Designing an antibody Fv against a Roseateles STAS/SEC14 domain-containing protein

The target was a STAS/SEC14 domain-containing protein from Roseateles, possibly a single domain of it: MTSAWNQHGHFRLTWRGEVLVLCLEGTWNEVAAQRLREEGGRLARAHAGRPWGLLSDTAAWEGATPEALDGIWAFFEDALAHGLVAAATVIPDSFQALIIRPMAARAAAMTNFHGCASVAEAEAWLRSRGLSFGSA

The starting Fv, numbered sequentially along each chain, was: VH: EVQLQQSGPELVKPGASVKVSCKASGYTFTSSDIYWVKQSHGKSLEWIGYIRPATGRTSYNQKFKGKATLTVDKSSSTAFMHLNSLTSEDSAVYYCARYSASDDDAEGYWGQGTSVTVSS VL: DIVLTQSPASLAVSLGQRATISCKASQSLTYSFINYLNWYQQKPGQPPKLLIYAGSYRASAIPARFSGSGSGTDFTLNIHPVQEEDAATYYCQQAYSRPYTFGGGTKLEIK

In silico complex, binder last:
């Protein structure tokens, strides 16, 4: 039985201009998702007065417990409430992306959403939606 | 049109190795993962693993770790599966596959299969 | 590993009738509103062809006579009306957890 205190899975969050870049790694439990909601929510609220984009790099992400998936979705909903206007996801597994396509369609109905295979593609798509990554 | 063209049949002796190729065309090679599946005669399909051409990242079914090695050559848009230390249990048809999950397309594209026969 | 049990192993169906194929999983494949199950058609000498993903969604260009349903541990592929070209072996595959295992297959013959 996994200890309730142990975080499984990791993330990094960094603003690049008008885009919040989120990198996900490993297999996630609810602790990791709660950490994402707390830190991601703080960053989103600090930017809420202006439209912004999300780049989620999930290439190293290996999946999540059901509770962790709930938390990741809650983070997305909170971001939408605080100015998120476009989201691009670098998919971890094209097969998995096919399976969750109904969830991706749901996200696309709520905002500009795009799944792709590389960070470069995600960046280009976000720029095409009018978002700037600022200076390097 | 999307195509995955696999290399031809292999007849090999126990203990040998084979390298199966899967040449992709009709799409940007680095935009999708390449999956490998084994189908033994009279048996169902088994997922071997996948490789992401853009990064070379792999994921394997634990059953095939040490047996199969997946690589890509981006310049030729070709994925490879190397099978080592072959036994009769490795005799099968092997498929490469690519899934599309873009906003406009939900599809699986499969190669024609490569028969590998291990016999003395 | 998640075990998928298909039934029947084979069936014969008259042209225009309904074919019903079952796939039972050793654990639930449903999380939230996503069913982590695919269906494939494989004709002799050909690779598998994706028919249904996520339990009930048809892949691109798949005719509406193929439909998927079910949730939890019990999933069904229906083919109605059955046509000559539907003679094939059908496989389910779970996409819930690695390794992504397949069912044993169901052979459909046309009477």
């Amino acid at each position: 039985m996994t200890s309730a205190w142990n975080q499984h899975g990791h993330f990094r969050l960094t603003w690049r201009g008008e885009v919040l870049v989120l990198c996900l790694e490993g297999t996630w439990n609810e602790v990791a998702a709660q950490r994402l909601r707390e830190e991601g929510g703080r960053l989103a609220r600090a930017h809420a007065g202006r439209p912004w984009g999300l780049l989620s790099d999930t290439a190293a992400w290996e999946g999540a417990t059901p509770e962790a998936l709930d938390g990741i979705w809650a983070f997305f909903e909170d971001a939408l409430a605080h100015g998120l206007v476009a989201a691009a996801t670098v998919i971890p597994d094209s097969f998995q992306a096919l399976i969750i396509r109904p969830m991706a369609a749901r996200a696309a109905a709520m905002t500009n959403f795009h799944g792709c295979a590389s960070v470069a593609e995600a960046e280009a798509w976000l720029r095409s939606r009018g978002l700037s990554f600022g200076s390097a | 049109e999307v195509q995955l063209q696999q290399s031809g049949p292999e007849l090999v002796k126990p203990g040998a190795s084979v390298k199966v190729s899967c040449k992709a065309s009709g799409y940007t090679f680095t935009s999708s993962d390449i999956y490998w599946v084994k189908q033994s005669h009279g048996k169902s399909l088994e997922w071997i693993g996948y490789i992401r051409p853009a990064t070379g990242r792999t994921s394997y079914n634990q059953k095939f770790k040490g047996k199969a090695t997946l690589t890509v050559d981006k310049s030729s848009s070709t994925a490879f599966m190397h099978l080592n230390s072959l036994t009769s249990e490795d005799s099968a048809v092997y498929y490469c596959a690519r899934y599309s999950a873009s906003d406009d397309d939900a599809e699986g594209y499969w190669g024609q299969g490569t028969s590998v026969t291990v016999s003395s | 590993d998640i075990v998928l049990t298909q039934s029947p192993a084979s069936l014969a169906v008259s042209l225009g009738q309904r074919a019903t194929i079952s796939c039972k999983a050793s654990q639930s494949l449903t999380y939230s509103f996503i069913n982590y199950l695919n269906w494939y058609q494989q004709k002799p000498g050909q690779p598998p062809k994706l028919l249904i993903y996520a339990g009930s969604y048809r892949a691109s260009a798949i005719p509406a006579r193929f439909s998927g349903s079910g949730s939890g541990t019990d999933f069904t592929l229906n083919i109605h009306p059955v046509q000559e070209e539907d003679a094939a072996t059908y496989y389910c595959q779970q996409a819930y957890s690695r390794p992504y295992t397949f069912g044993g297959g169901t052979k459909l013959e046309i009477k």

All structures and binding outcomes described here were predicted by computation rather than measured.

The first design made the replacements H:Y35→N + H:S100→Y + L:F33→G (H: and L: mark the heavy and light chains, and target residues have no prefix). It scored below the starting Fv and could not be placed reliably on the target. H:Y35 had hydrogen-bonded to D93 and the backbone of S94 and F95, while L:F33 had rested against P102, M103 and R106, so losing these rings plausibly weakened both patches.

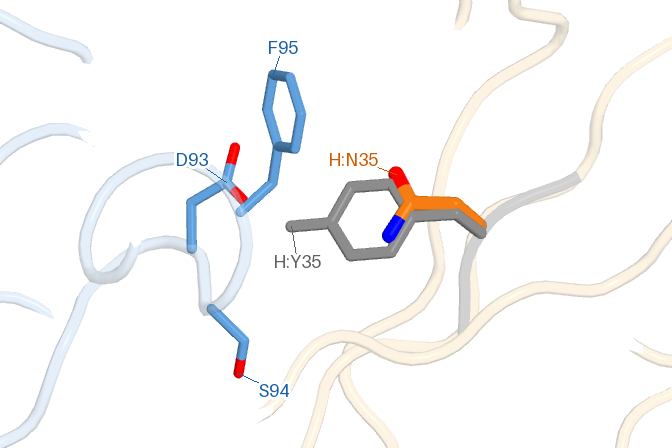
H:Y35→N is overlaid on the earlier pose near D93, S94 and F95, with the old side chain gray, the new one orange and target residues blue. Only one of the repeated predictions is pictured each time, with dashes for its possible hydrogen bonds; the text counts only contacts that most of the models share.

With H:R57→S + H:S100→T, predicted affinity decreased from that of the starting Fv. H:R57 had bonded to the A59 backbone and leaned on A60, whereas H:S100 had only grazed L98. The arginine seemed the larger loss, but the new pose was too uncertain to confirm that.

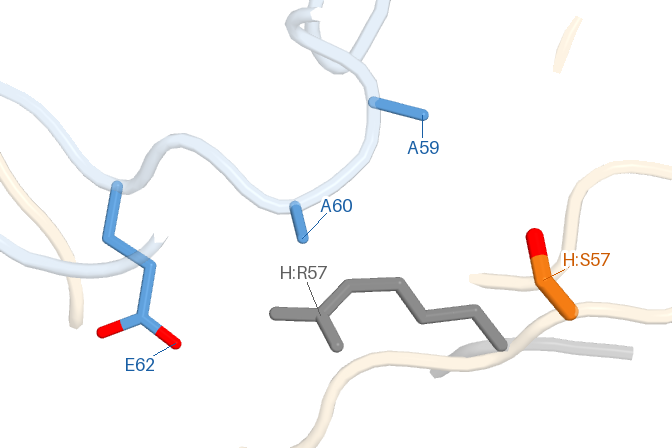
H:R57→S is shown with A59, A60 and E62.

H:D105→T + L:R98→I scored far above the start and became the best design so far. H:T105 made a backbone hydrogen bond to R101, which the aspartate had scarcely reached. L:I98 gave up a salt bridge to D93 and found no lasting partner. Meanwhile, H:S32 and H:D33 gained bonds to the D93 backbone, and the close approach of like charges between H:D33 and D93 disappeared. Losing the salt bridge may have let this target loop settle more comfortably against the heavy chain.

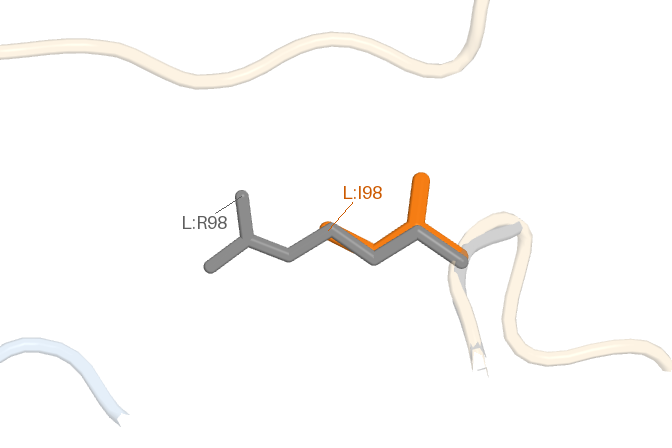
L:R98→I is shown with the old binder overlaid on the new pose.

On that background, H:S100→R + H:T105→Y + H:A106→N left predicted affinity about unchanged and was not kept. H:R100 lay against D93 and H:N106 against L98, but the contacts of H:T105 and H:A106 with R101 were lost. The gains and losses may have cancelled.

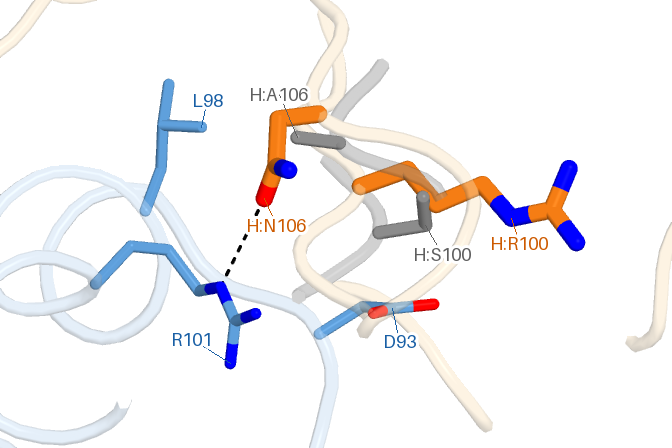
H:A106→N and H:S100→R are shown with D93, L98 and R101.

H:S31→I + H:D104→N scored level with the best design so far and was set aside. Isoleucine brushed D93 as lightly as serine had, and H:N104 only skimmed R101 and G115, as might be expected at the rim of an interface.

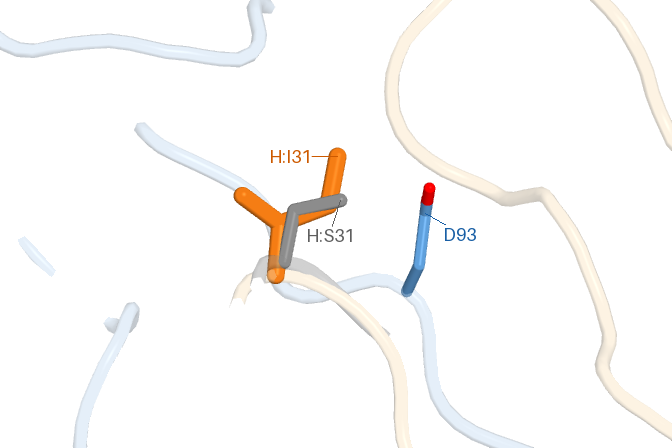
H:S31→I is shown beside D93.

Predicted affinity increased with H:R57→S + H:S100→T + L:Y31→M, and all three were carried forward. H:S57 exchanged the salt bridge that the arginine now made with E62 for a hydrogen bond, and H:T100 fitted against D93. L:M31 covered the same P66, E67 and D70 as the tyrosine, while L:I34 gained contact with P102 and L:Y96 bonded to E67. A flexible methionine may have followed this helix surface better than a rigid ring.

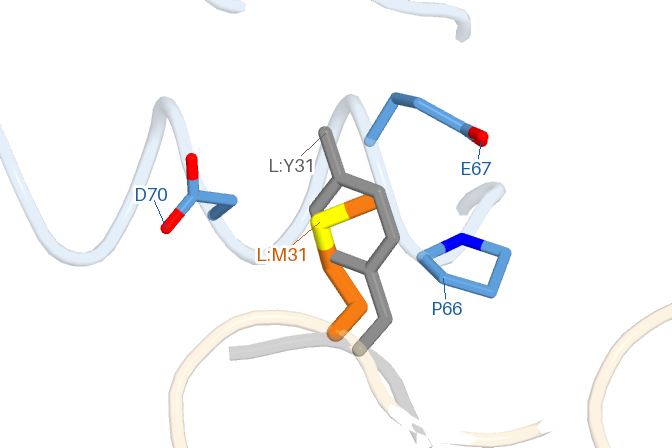
L:Y31→M is shown against P66, E67 and D70.

H:R52→E + L:F33→M + L:A54→F scored far below the best design so far and gave no dependable pose. H:R52 had bonded to the backbone of A59 and W61; a glutamate side chain cannot donate such bonds and would bring negative charge near E62. L:F33 had covered W73, M103 and R106, and the small L:A54 had sat against P102, where a ring might not fit. Any of the three could have contributed.

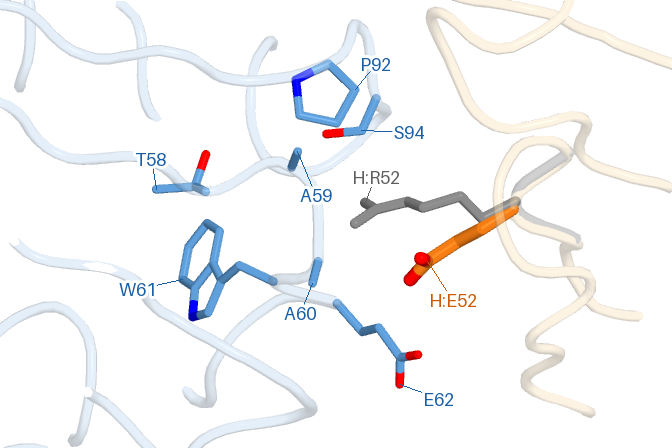
H:R52→E is overlaid on the earlier pose near A59, W61 and E62.

For H:Y99→I + H:A101→E + L:Q93→M, predicted affinity decreased. H:E101 formed a salt bridge with R101 but lost the alanine's close fit against A97 and L98, and the bond from L:Y53 to R101 also went. H:I99 and L:M93 both still met F95. The new charge pair apparently did not make up for the altered packing around this hydrophobic stretch.

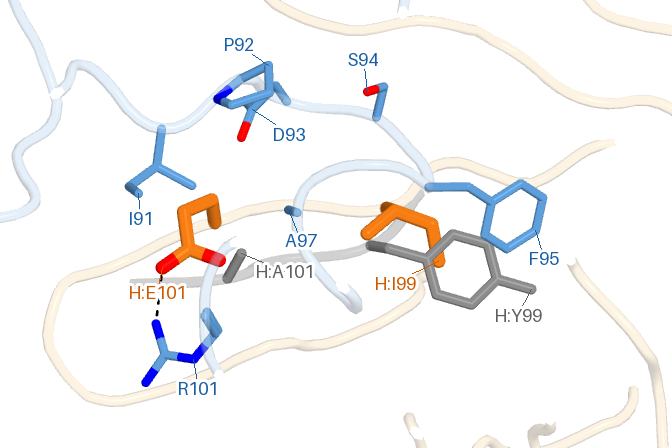
H:A101→E and H:Y99→I are shown with I91, D93, F95, A97 and R101.

Reverting two earlier replacements, H:S57→R + H:T100→S, made little difference to predicted affinity and was not adopted. The salt bridge to E62 returned and the contact with D93 loosened. Since the heavy-chain pair was dispensable, L:Y31→M was the likely source of the gain when the three arrived together.

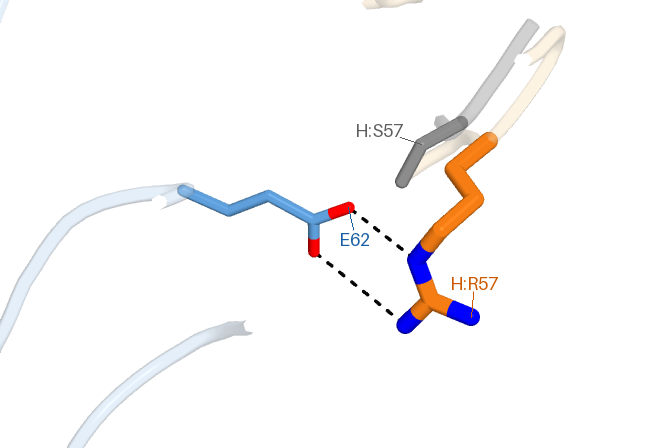
H:S57→R is shown beside E62.

The design with H:D33→A + H:R52→L + L:Y36→F scored about the same as the best design so far, which stayed in place. H:L52 traded backbone bonds for packing against E62, and H:A33 lost its main-chain bond to D93 as H:S32 picked one up. L:F36 retained P66, L69 and I99, suggesting that the ring did not need its hydroxyl there.

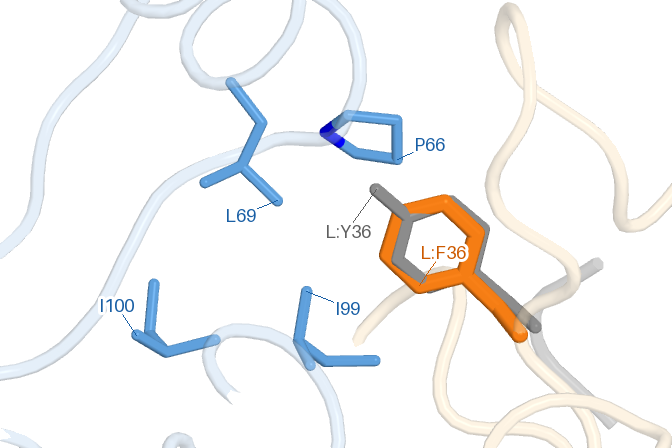
L:Y36→F is shown among P66, L69, I99 and I100.

H:R52→T + H:Y99→L + L:Q93→V decreased predicted affinity. H:T52 had no stable partner, H:L99 kept F95 but lost L98, and L:V93 hardly reached F95. The bonds from H:Y50 and H:S57 to E62 also disappeared. The shorter side chains probably left both regions less well covered.

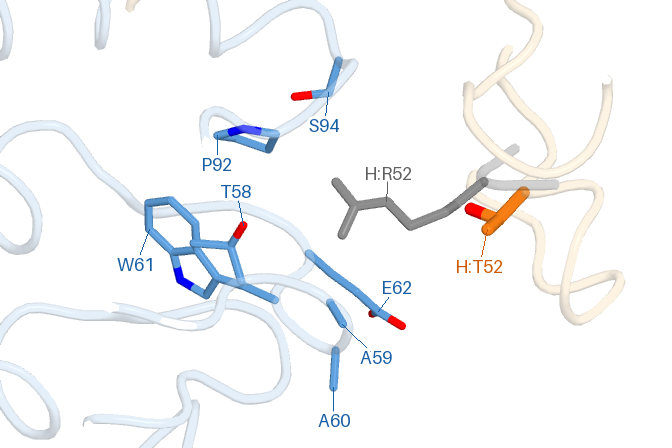
H:R52→T is shown near A59, W61, E62 and P92.

A large decrease in predicted affinity followed H:S31→N + H:R52→S + H:Y99→N. H:N31 lost a main-chain bond to D93, and H:S52 made no persistent contact. H:N99 bonded to the F95 backbone and still met L98, but no longer packed against F95. A small amide was plausibly a poor substitute for a ring there, though its effect was not isolated.

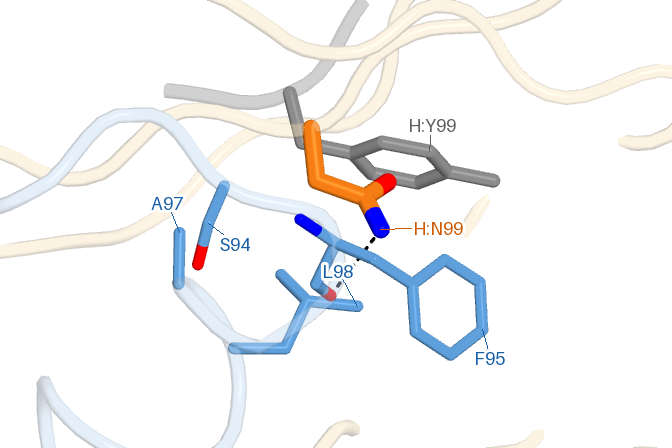
H:Y99→N is shown with S94, F95, A97 and L98.

H:D103→T + L:Y53→S scored above the best design so far and took its place. L:S53 kept the tyrosine's contact with L98 and its hydrogen bond to R101, without pressing a ring against that arginine. H:T103 only grazed F113 and G115. Elsewhere, H:S31 and H:S32 made new bonds to D93 as others were lost. Less bulk beside R101 may have allowed a better overall seating.

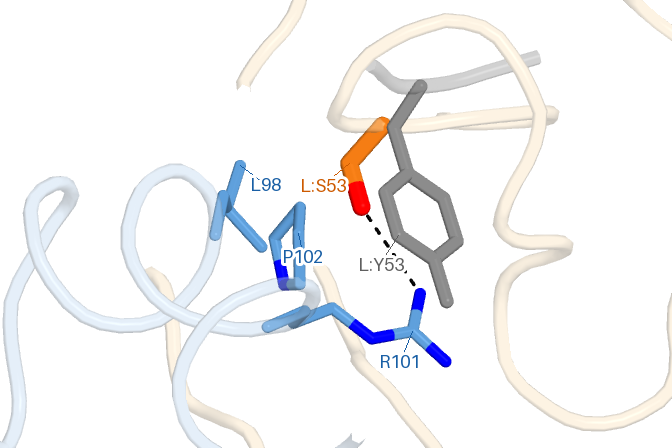
L:Y53→S is shown with L98, R101 and P102.

Restoring two aspartates, H:T103→D + H:T105→D, left predicted affinity essentially steady, and the threonines were retained. H:D103 bonded to the G115 backbone, while H:D105, like the threonine in this pose, only brushed R101. Neither threonine appeared essential, which pointed to L:Y53→S and L:R98→I as the main sources of their respective gains.

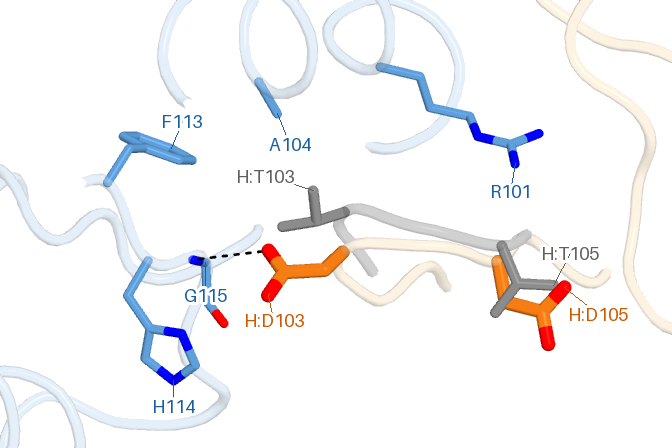
H:T103→D and H:T105→D are shown near R101, F113 and G115.

L:A54→F + L:Y57→F + L:Y100→I scored far below the best design so far, and its position on the target was uncertain. L:A54 and L:Y57 had both lain against P102, and L:Y100 against F95. Both designs containing L:A54→F fell sharply, consistent with crowding at P102, although removing the ring beside F95 could also have mattered here.

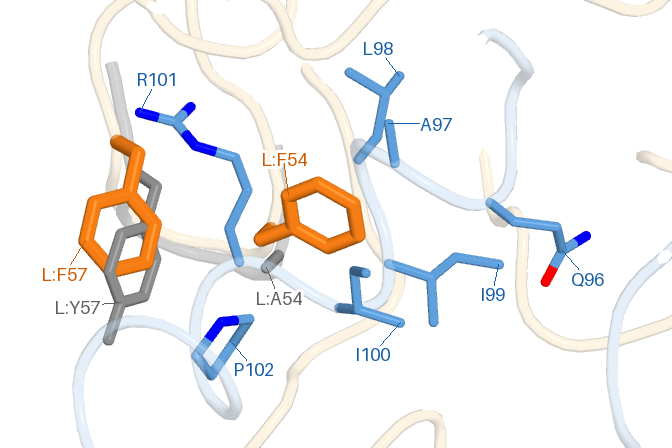
L:Y57→F and L:A54→F are overlaid on the earlier pose near L98, R101 and P102.

With H:T103→D + L:I98→R, predicted affinity decreased greatly, and no trustworthy pose emerged. H:D103 had already been tolerated, so the arginine was the probable cause. L:I98 had no lasting target contact to lose, so its contacts did not explain the drop; perhaps arginine disturbed the arrangement of the D93 loop against the heavy chain.

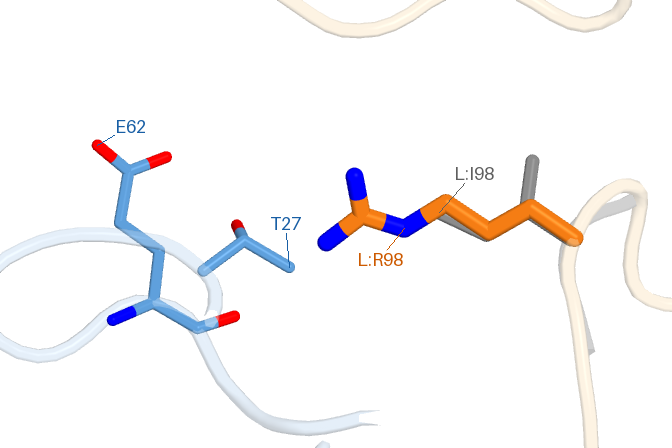
L:I98→R is overlaid on the earlier pose with T27 and E62.

The best design overall carried H:R57→S + H:S100→T + H:D103→T + H:D105→T + L:Y31→M + L:Y53→S + L:R98→I. It scored far above the start and had a confidently predicted interface. Its sequence was: VH: EVQLQQSGPELVKPGASVKVSCKASGYTFTSSDIYWVKQSHGKSLEWIGYIRPATGSTSYNQKFKGKATLTVDKSSSTAFMHLNSLTSEDSAVYYCARYTASTDTAEGYWGQGTSVTVSS VL: DIVLTQSPASLAVSLGQRATISCKASQSLTMSFINYLNWYQQKPGQPPKLLISAGSYRASAIPARFSGSGSGTDFTLNIHPVQEEDAATYYCQQAYSIPYTFGGGTKLEIK

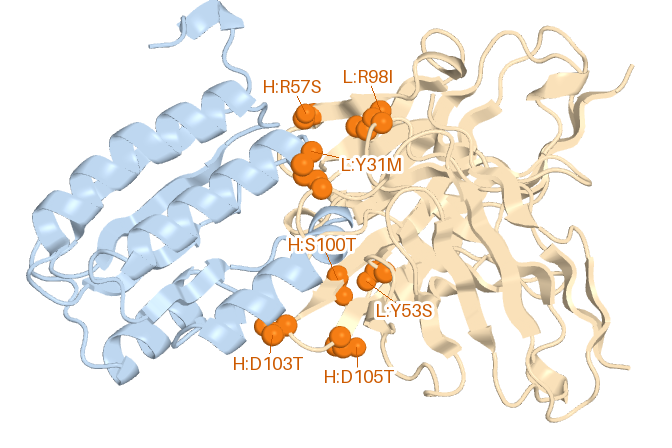
The final complex is shown with the target pale blue, the binder pale orange and the side chains that differ from the start as orange spheres.

The predictions favored a binder that surrounded F95, L98 and I99 with aromatic rings at H:Y35, H:Y99, L:Y36 and L:Y100, supported by L:Q93 and the small L:A95, with H:A101 against neighboring A97. Hydrophobic L:F33 and L:I34 covered P102 and M103, and L:Y57 lay over R101 and P102. The acidic loop residues took polar partners from the heavy chain: H:S31, H:S32, the H:D33 backbone and H:R98 for D93, and H:Y50 and H:S57 for E62.

The gains traced best to the light chain, with flexible L:M31 against P66, E67 and D70, small polar L:S53 beside R101, and uncharged L:I98 in place of arginine. H:T103, H:D104 and H:T105 were forgiving, and H:R52 tolerated leucine. Although these replacements came in combinations, the predictions disfavored designs that put bulk at L:A54, removed the ring from H:Y35, H:Y99, L:F33 or L:Y100, or made H:R52 acidic or small and polar. An extra salt bridge was no guarantee of higher predicted affinity.